# Reading an antibody interface on a small heat shock protein

The surface this antibody covers is a stretch of beta strands and connecting loops, where acidic side chains lie among small hydrophobic ones. It belongs to an Hsp20/alpha crystallin family protein from Halobacteria, and the binder is an Fv made of VH and VL.

Target sequence: MQTPHQLRSAADEQEDVTITQREHEGETEVIVDFGPGVEASIDTVGDTAIVVAGDHQLEFEVPEGATEVTTNDGMLIIRG

Starting design: VH: QVQLVQSGAEVKKPGSSVKVSCKASGGSLSSSALSWVRQAPGQGLEYLGWISYVAGTAKYNEKFKGRVTITADKSTSTAYMELSSLRSEDTAVYYCAREDTGGRLDDILEYWGQGTMVTVSS VL: DVVMTQSPLSLPVTLGQPASISCRSSQSSLHSNSNRSMYWFQQRPGQSPRRLIYKGSNRDSGVPDRFSGSGSGTDFTLKISRVEAEDVGVYYCMQALNGSFTFGQGTKLEIK

Structure prediction before any mutation:
């Protein structure tokens, strides 16, 4: 499972956006942290997702192999 | 259970515009997208576009780009679809449809409105 | 541009017999979960469409278990194991990809 390029670009361009990728028991977890004091919200339609967190608004394609796309506080979480 | 109630039937002249409303109840609009689909008499289903409530932005079927505008009012839980420069070929039943609360890969077009007949005649 | 091709477009069936509706996507499937992009809808005469199958093979609540969806790659199938009179209507497949929905042409199921 690959991190969407829009999310990578946001993390590369902005110091308050970080991406962590973990492997656990055959599952990949991609976490995008939008910084303290924000709450993330997401809409999905098929393989297209839009996340809003603070001043960030990002549209991305749900990666191949993803089984879950959720938010928790200021984080976007993609699992697969 | 989400319920979608649409505005009533309309008769329009070619060249005019129509705006159809879709009011949702029984669910949350803040984490869900709403789509518009039409069906000409005796024909199949045709997608028009959808709106994201979290971003307030809409995406459109390229066939209708420039003629369709989709908006939403979160305070009234109502979405709108406006189709401009109407032609006789736009005569159809217009449906709104949405999912319950979204995850990925998803419960799209789960709940449908009753449909709004739009007739374009000279 | 994704094109969804249904076959047959007209399906007369004897009561109690099985029915099968095929749907082919022009999208070449390189995705491991391409069947999860497929949906099936029923439209009874005079009614709004009703979703039957979501994400390839999952039946919606209240849909009889005689309906089943299957398929992979570009080829997908809706099966009705034993057709009943209430099954008359038009059936649509749909693929949801790239933020867009593409419906098949519809298959009109009739009792002969």
């Amino acid at each position: 499972m690959q991190t969407p390029h829009q999310l990578r670009s946001a993390a590369d361009e902005q110091e308050d956006v970080t991406i962590t990728q973990r492997e656990h028991e055959g599952e990949t977890e991609v976490i995008v942290d939008f910084g303290p004091g924000v709450e993330a919200s997401i809409d999905t339609v098929g393989d297209t997702a839009i996340v809003v967190a603070g001043d960030h608004q990002l549209e991305f394609e749900v990666p191949e192999g993803a089984t879950e796309v959720t938010t928790n506080d200021g984080m976007l979480i993609i699992r697969g | 259970q989400v319920q979608l109630v649409q505005s009533g039937a309309e008769v329009k002249k070619p060249g005019s515009s129509v705006k159809v409303s879709c009011k949702a109840s029984g669910g949350s609009l803040s984490s869900s997208a709403l789509s518009w689909v039409r069906q000409a008499p005796g024909q199949g289903l045709e997608y028009l576009g959808w709106i994201s409530y979290v971003a307030g932005t809409a995406k459109y079927n390229e066939k209708f780009k420039g003629r369709v505008t989709i908006t939403a009012d979160k305070s009234t839980s109502t979405a709108y679809m406006e189709l401009s420069s109407l032609r006789s070929e736009d005569t159809a039943v217009y449906y709104c449809a949405r999912e319950d609360t979204g995850g990925r890969l998803d419960d799209i077009l789960e709940y449908w409105g009753q449909g709004t007949m739009v007739t374009v005649s000279s | 541009d994704v094109v969804m091709t249904q076959s047959p477009l007209s399906l007369p069936v004897t009561l109690g017999q099985p029915a099968s509706i095929s749907c082919r996507s022009s999208q070449s499937s390189l995705h491991s979960n391409s069947n999860r992009s497929m949906y099936w809808f029923q439209q009874r005469p005079g009614q709004s469409p009703r979703r039957l199958i979501y994400k390839g093979s999952n039946r919606d609540s209240g849909v009889p278990d005689r309906f089943s969806g299957s398929g992979s790659g570009t080829d997908f199938t809706l099966k009705i194991s034993r057709v009943e009179a209430e099954d008359v209507g038009v059936y649509y497949c749909m693929q949801a990809l790239n933020g867009s929905f593409t419906f098949g042409q519809g298959t009109k199921l009739e009792i002969k």

Every structure and every shift in binding described here is computed, and none has been checked by experiment. Numbering runs sequentially along each chain, without an antibody numbering scheme. Each variant is built on the running best and compared with it, beginning with the starting design.

## The light-chain loops and CDR-H2

VL S32 only grazes target E64, while the backbone of VL G99 hydrogen-bonds to target T48. Would VL S32N with VL G99F strengthen the grip?

Prediction: No, binding stays roughly where it was, and the running best is unchanged. The asparagine still grazes E64. The phenylalanine rests against T48 in place of the hydrogen bond, and VH L105 picks up contact with target T44. The gains may simply offset the loss.

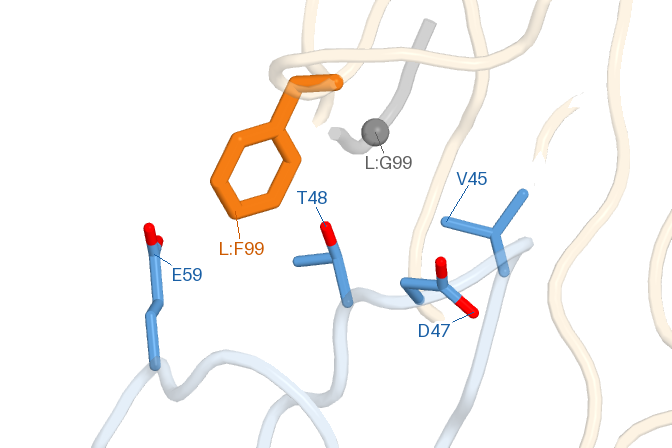
VL G99F beside target V45, D47, T48 and E59, with the old side chain gray, the new one orange and target residues blue. These views use one predicted model apiece and draw its polar contacts as dashes; the discussion ignores those that don't recur across predictions.

In CDR-H2, VH W50 lies against target V45 and I50, and VH S52 touches and hydrogen-bonds to target D43. Should VH W50L with VH S52N be avoided?

Prediction: Yes, binding drops sharply, and the pair is discarded. The variant has no reliable modelled pose. Leucine may cover too little of the hydrophobic patch, or asparagine may fit poorly beside D43, but the two effects cannot be separated.

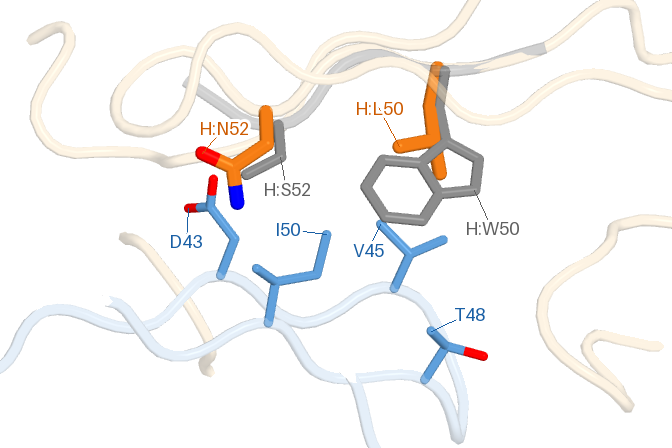
VH W50L and S52N, laid onto the earlier design's pose, with target D43, V45, T48 and I50.

## Across the heavy-chain loops

VH G103, in CDR-H3, makes glancing contact with target V69. What verdict would you give VH G103A?

Prediction: Neutral; binding is flat, so glycine stays. Alanine brushes target E68, V69 and T70, probably burying too little surface to matter.

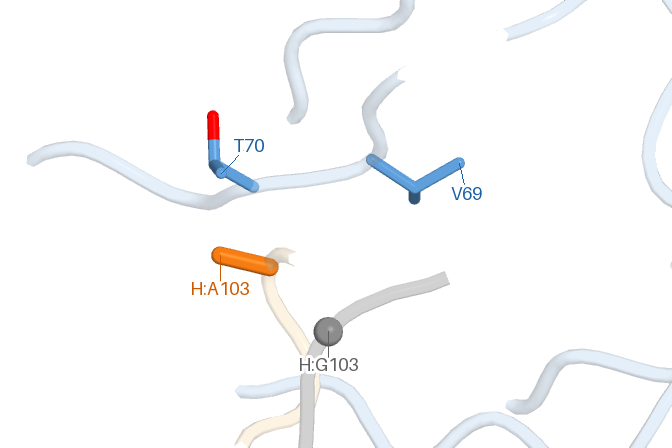
VH G103A with target V69 and T70.

VH A33, in CDR-H1, skims target D43, T44 and V45. VH V54 nestles among target S41, I42, D43 and V52, and its backbone hydrogen-bonds to D43. What does VH A33S with VH V54Y do to affinity?

Prediction: It lowers affinity greatly, and neither edit is kept. No dependable pose emerges. A tyrosine ring may be too large for the space valine occupies, though the more polar serine could share the blame.

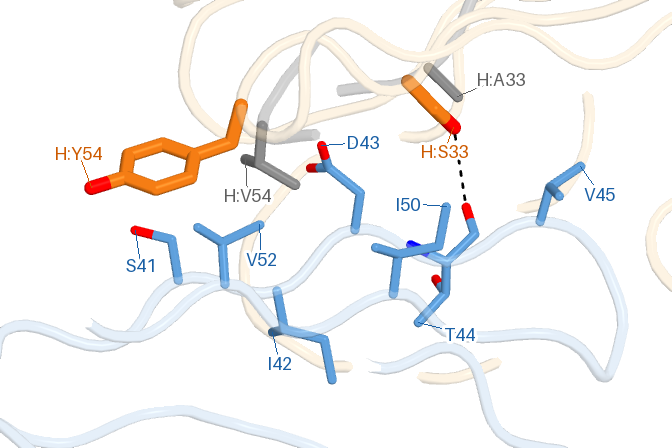
VH V54Y and A33S with target S41, I42, D43, T44, V45, I50 and V52.

Take that same VH V54, against the target strand carrying D43, and VL G99, with its backbone bond to target T48. Does VH V54A with VL G99R leave affinity intact?

Prediction: No, affinity drops, and the starting design remains the running best. The pose is again too uncertain to read. Alanine could give up valine's packing, while arginine could crowd a spot that glycine fits easily.

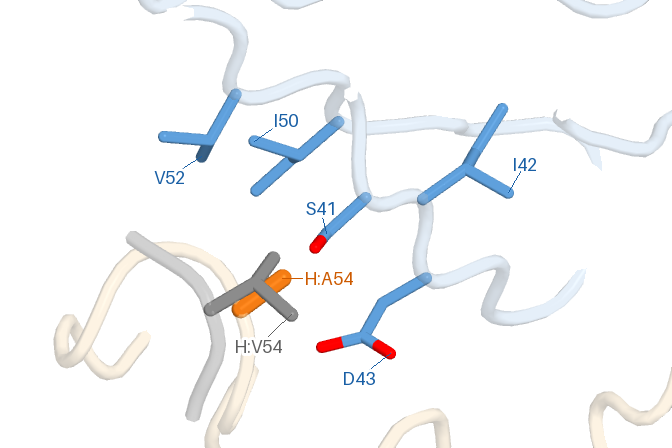
VH V54A with target S41, I42, D43, I50 and V52.

## CDR-L1, CDR-H2 and the target's acidic side chains

In CDR-L1, VL H31 has no lasting contact with the target, and VL S32 just reaches target E64. Would VL H31R with VL S32G tighten the hold?

Prediction: No, binding is about the same, and the pair is set aside. Arginine leans on E64, while glycine loses serine's faint contact. No salt bridge appears, which may explain why the added charge brings little.

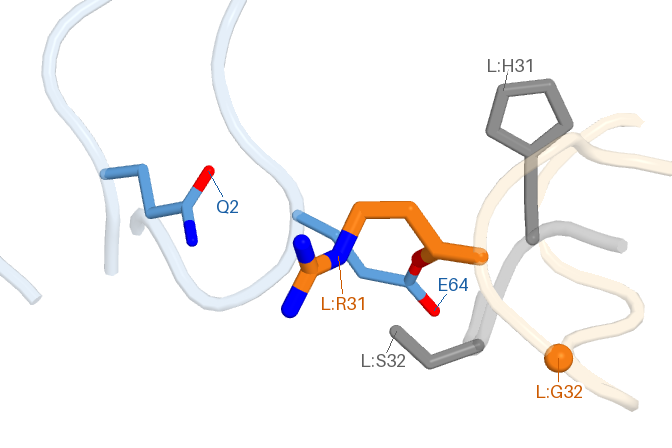
VL H31R and S32G with target Q2 and E64, the old binder laid onto the new pose.

VH K59 forms a salt bridge with target E59, and VL H31 still lacks a steady partner. Should VH K59R with VL H31R be avoided?

Prediction: No, it boosts binding, and this variant becomes the running best. VH R59 keeps the bridge to E59. VL R31 lies against target D47 and E64, forms a salt bridge with D47 and hydrogen-bonds to the backbone of target V62. VL S32 now hydrogen-bonds to E64.

Arginine's broad, positively charged tip can engage several oxygens at once, which plausibly suits these acidic loops. The difference from the previous variant could come from retaining VL S32, from VH R59, or from both.

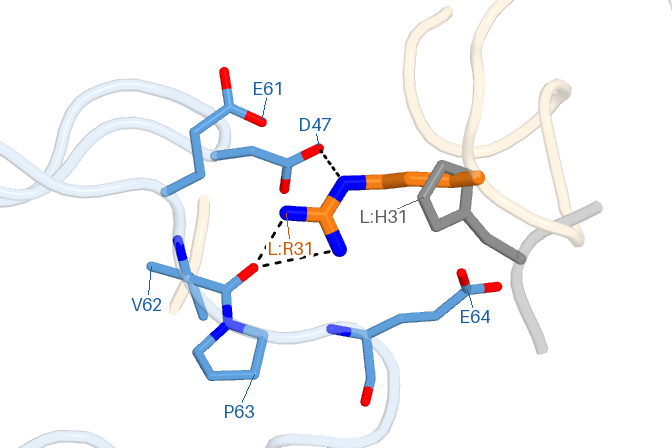
VL H31R with target D47, E61, V62, P63 and E64.

VH A55, in CDR-H2, sits against target Q57. What verdict would you give VH A55R?

Prediction: Unfavourable; binding goes down, and alanine stays. Arginine trades Q57 for contact with target I50 and a salt bridge to target E59, and VH G103 gains a backbone bond with target V69. These contacts do not explain the decline. One possibility is competition with VH R59, which already pairs with E59.

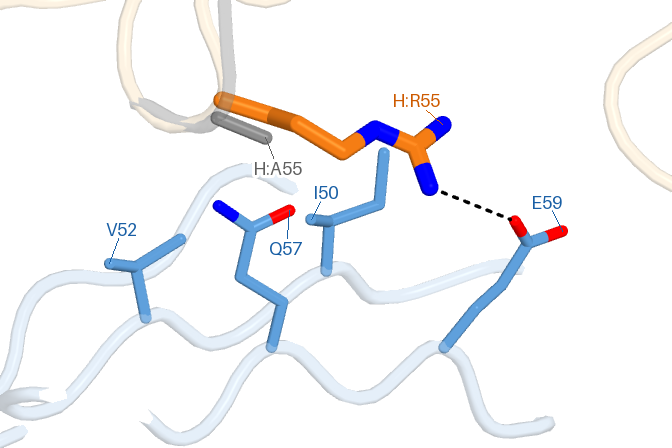
VH A55R with target I50, V52, Q57 and E59.

VL R31 engages target D47, E64 and the backbone of V62. What does VL R31L do to affinity?

Prediction: It lowers affinity, so arginine is retained. Leucine merely grazes E64, and the hydrogen bond from VL S32 to E64 disappears too. Because this edit stands alone, it suggests that the position depends on charge and hydrogen bonding that hydrophobic bulk cannot replace.

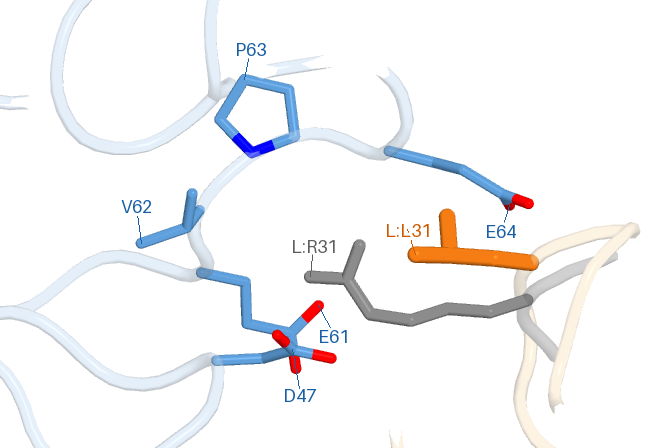
VL R31L with target D47, E61, V62, P63 and E64.

## Around the target strand carrying D43

VH D106, in CDR-H3, hydrogen-bonds to target T44 in the starting design but has no steady contact in the running best. Does VH D106Y leave affinity where it is?

Prediction: No, affinity increases, and the edit joins the running best. Tyrosine settles against target G46 and D47, with a backbone-to-backbone bond to G46. The backbone of VH G103 bonds to T44, VH L105 packs against T44, and VL R36 bonds to the backbone of target A66, although VL R31 loses its packing on D47. Removing a negative charge near an acidic surface may help as much as adding the ring.

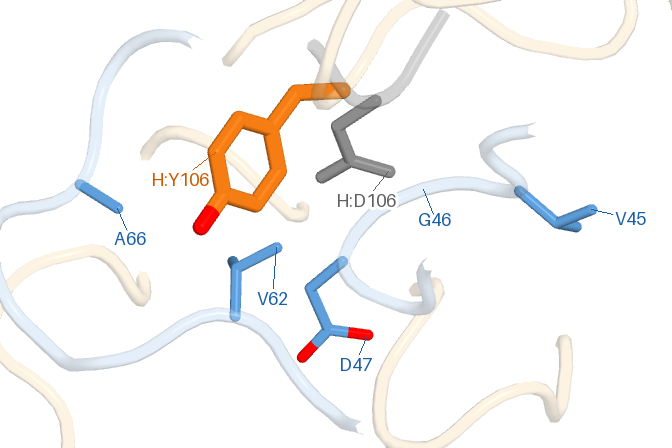
VH D106Y with target V45, G46, D47, V62 and A66.

VH S52 now hydrogen-bonds to target D43 and touches target I50, while VH Y53 only skims D43. Would VH S52A with VH Y53I strengthen the grip?

Prediction: No, it weakens the grip, and both edits are dropped. Alanine touches D43 without the hydrogen bond, and isoleucine remains peripheral. VH V54 loses its packing on target S41, I42 and V52. New hydrogen bonds, from the VH A55 backbone to D43 and from VH T57 to target Q57, apparently fail to compensate. The serine hydroxyl may help seat this loop, though the paired edit leaves that uncertain.

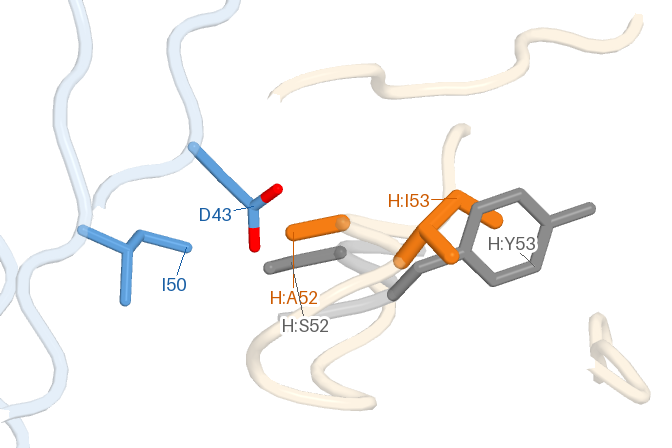
VH S52A and Y53I with target D43 and I50.

VH L109, in CDR-H3, makes no consistent contact with the target. Should VH L109K be avoided?

Prediction: No, it improves binding and is carried forward. Lysine has no steady target contact either, but VH S31 and A33 gain backbone-to-backbone bonds with target T44. The backbones of VH G103 and R104 release T44, and VH W50 loses contact with target T48. The effect looks indirect, perhaps through a shift in the loops or long-range attraction to the acidic target.

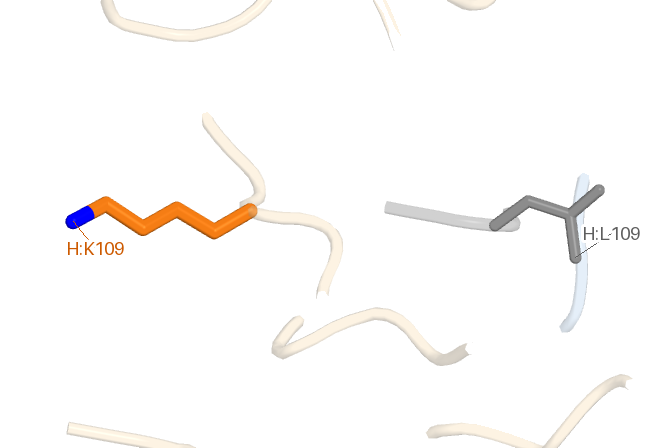
VH L109K, the old binder laid onto the new pose, with no target residue close enough to draw.

VH A33 now rests on target V45 and pairs backbones with target T44, while VH R59 bridges to target E59. What verdict would you give VH A33T with VH R59K?

Prediction: Unfavourable; binding falls, and the running best stands. Lysine preserves the salt bridge. Threonine contacts target D43 and V45 and bonds to the T44 backbone, but VH S31 loses its bonds to T44. The branched side chain may disturb the close approach of CDR-H1, although losing arginine could also contribute.

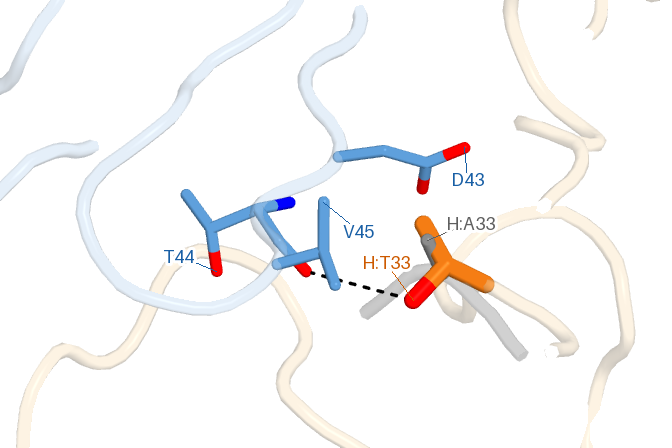
VH A33T with target D43, T44 and V45.

## The target's V45 patch and adjoining loop

The indole of VH W50 spans target V45 and I50. What does VH W50Y do to affinity?

Prediction: Nothing meaningful; affinity holds steady, and tryptophan stays. Tyrosine keeps V45 but gives up I50. VH T57 gains a hydrogen bond to target Q57, while VH V54 slips off target V52. A smaller aromatic ring seems sufficient here.

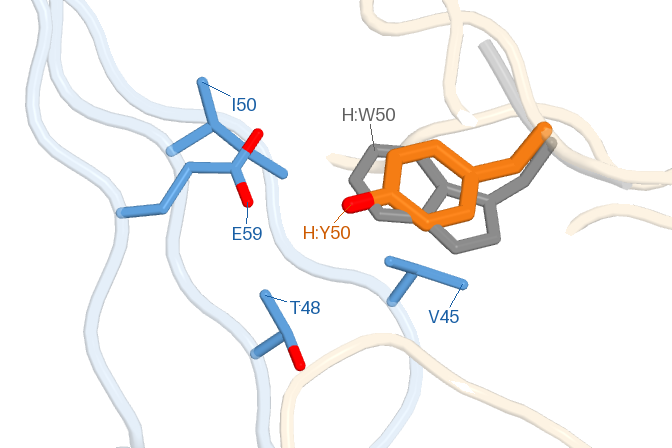
VH W50Y with target V45, T48, I50 and E59.

Neither VH S30, in CDR-H1, nor VL A96, in CDR-L3, holds a steady target contact. Does VH S30H with VL A96D leave affinity unchanged?

Prediction: No, affinity rises, and this variant becomes the running best. Histidine finds no lasting partner. Aspartate hydrogen-bonds to the backbone of target D47, despite lying near that residue's negative charge, and VL R31 gains packing and a salt bridge with target E61. These gains may outweigh the repulsion, but neither edit can be credited alone.

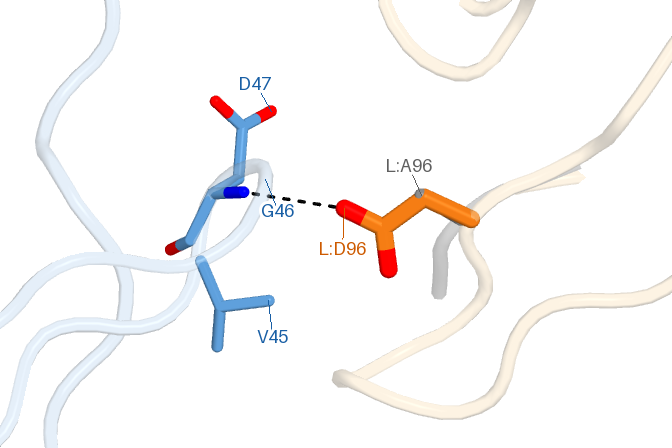
VL A96D with target V45, G46 and D47.

## The whole interface

The best design overall carries VH S30H, K59R, D106Y and L109K with VL H31R and A96D. It is predicted to bind far better than the starting design, with a confidently modelled interface.

Final design: VH: QVQLVQSGAEVKKPGSSVKVSCKASGGSLHSSALSWVRQAPGQGLEYLGWISYVAGTARYNEKFKGRVTITADKSTSTAYMELSSLRSEDTAVYYCAREDTGGRLYDIKEYWGQGTMVTVSS VL: DVVMTQSPLSLPVTLGQPASISCRSSQSSLRSNSNRSMYWFQQRPGQSPRRLIYKGSNRDSGVPDRFSGSGSGTDFTLKISRVEAEDVGVYYCMQDLNGSFTFGQGTKLEIK

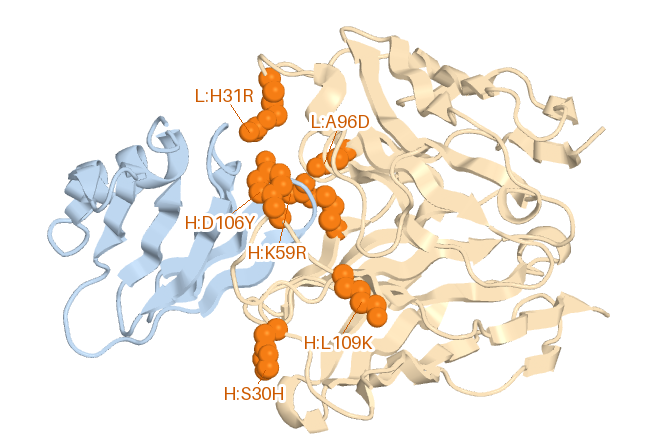
The final complex, with the target pale blue, the binder pale orange and side chains that differ from the start as orange spheres.

What, then, does this target want? Along its strand from S41 to V45, the predictions favour a close fit: a small alanine at VH 33, where the backbone pairs with target T44, a serine at VH 52 to bond with target D43, and a compact valine at VH 54. Either tryptophan or tyrosine at VH 50 can cover target V45.

Around the acidic loops, they favour well-placed positive charge. Arginine at VL 31 reaches target D47, E61 and E64, supported by VL S32 at E64 and by VL R36 and K55 at D47, while VH R59 pairs with target E59. In CDR-H3 they favour lysine at VH 109 and tyrosine at VH 106. In the final model that tyrosine rests on target T67, beside VH L105, which lies along target V62 and A66 to V69.

The predictions argue against leucine at VL 31 and arginine at VH 55. Less certainly, since the edits come in pairs, they also argue against resizing VH 33, 52 or 54, or giving up the ring at VH 50. Charge alone is a poor guide: a new salt bridge can accompany weaker predicted binding, and an aspartate with a backbone partner can belong to the favoured design.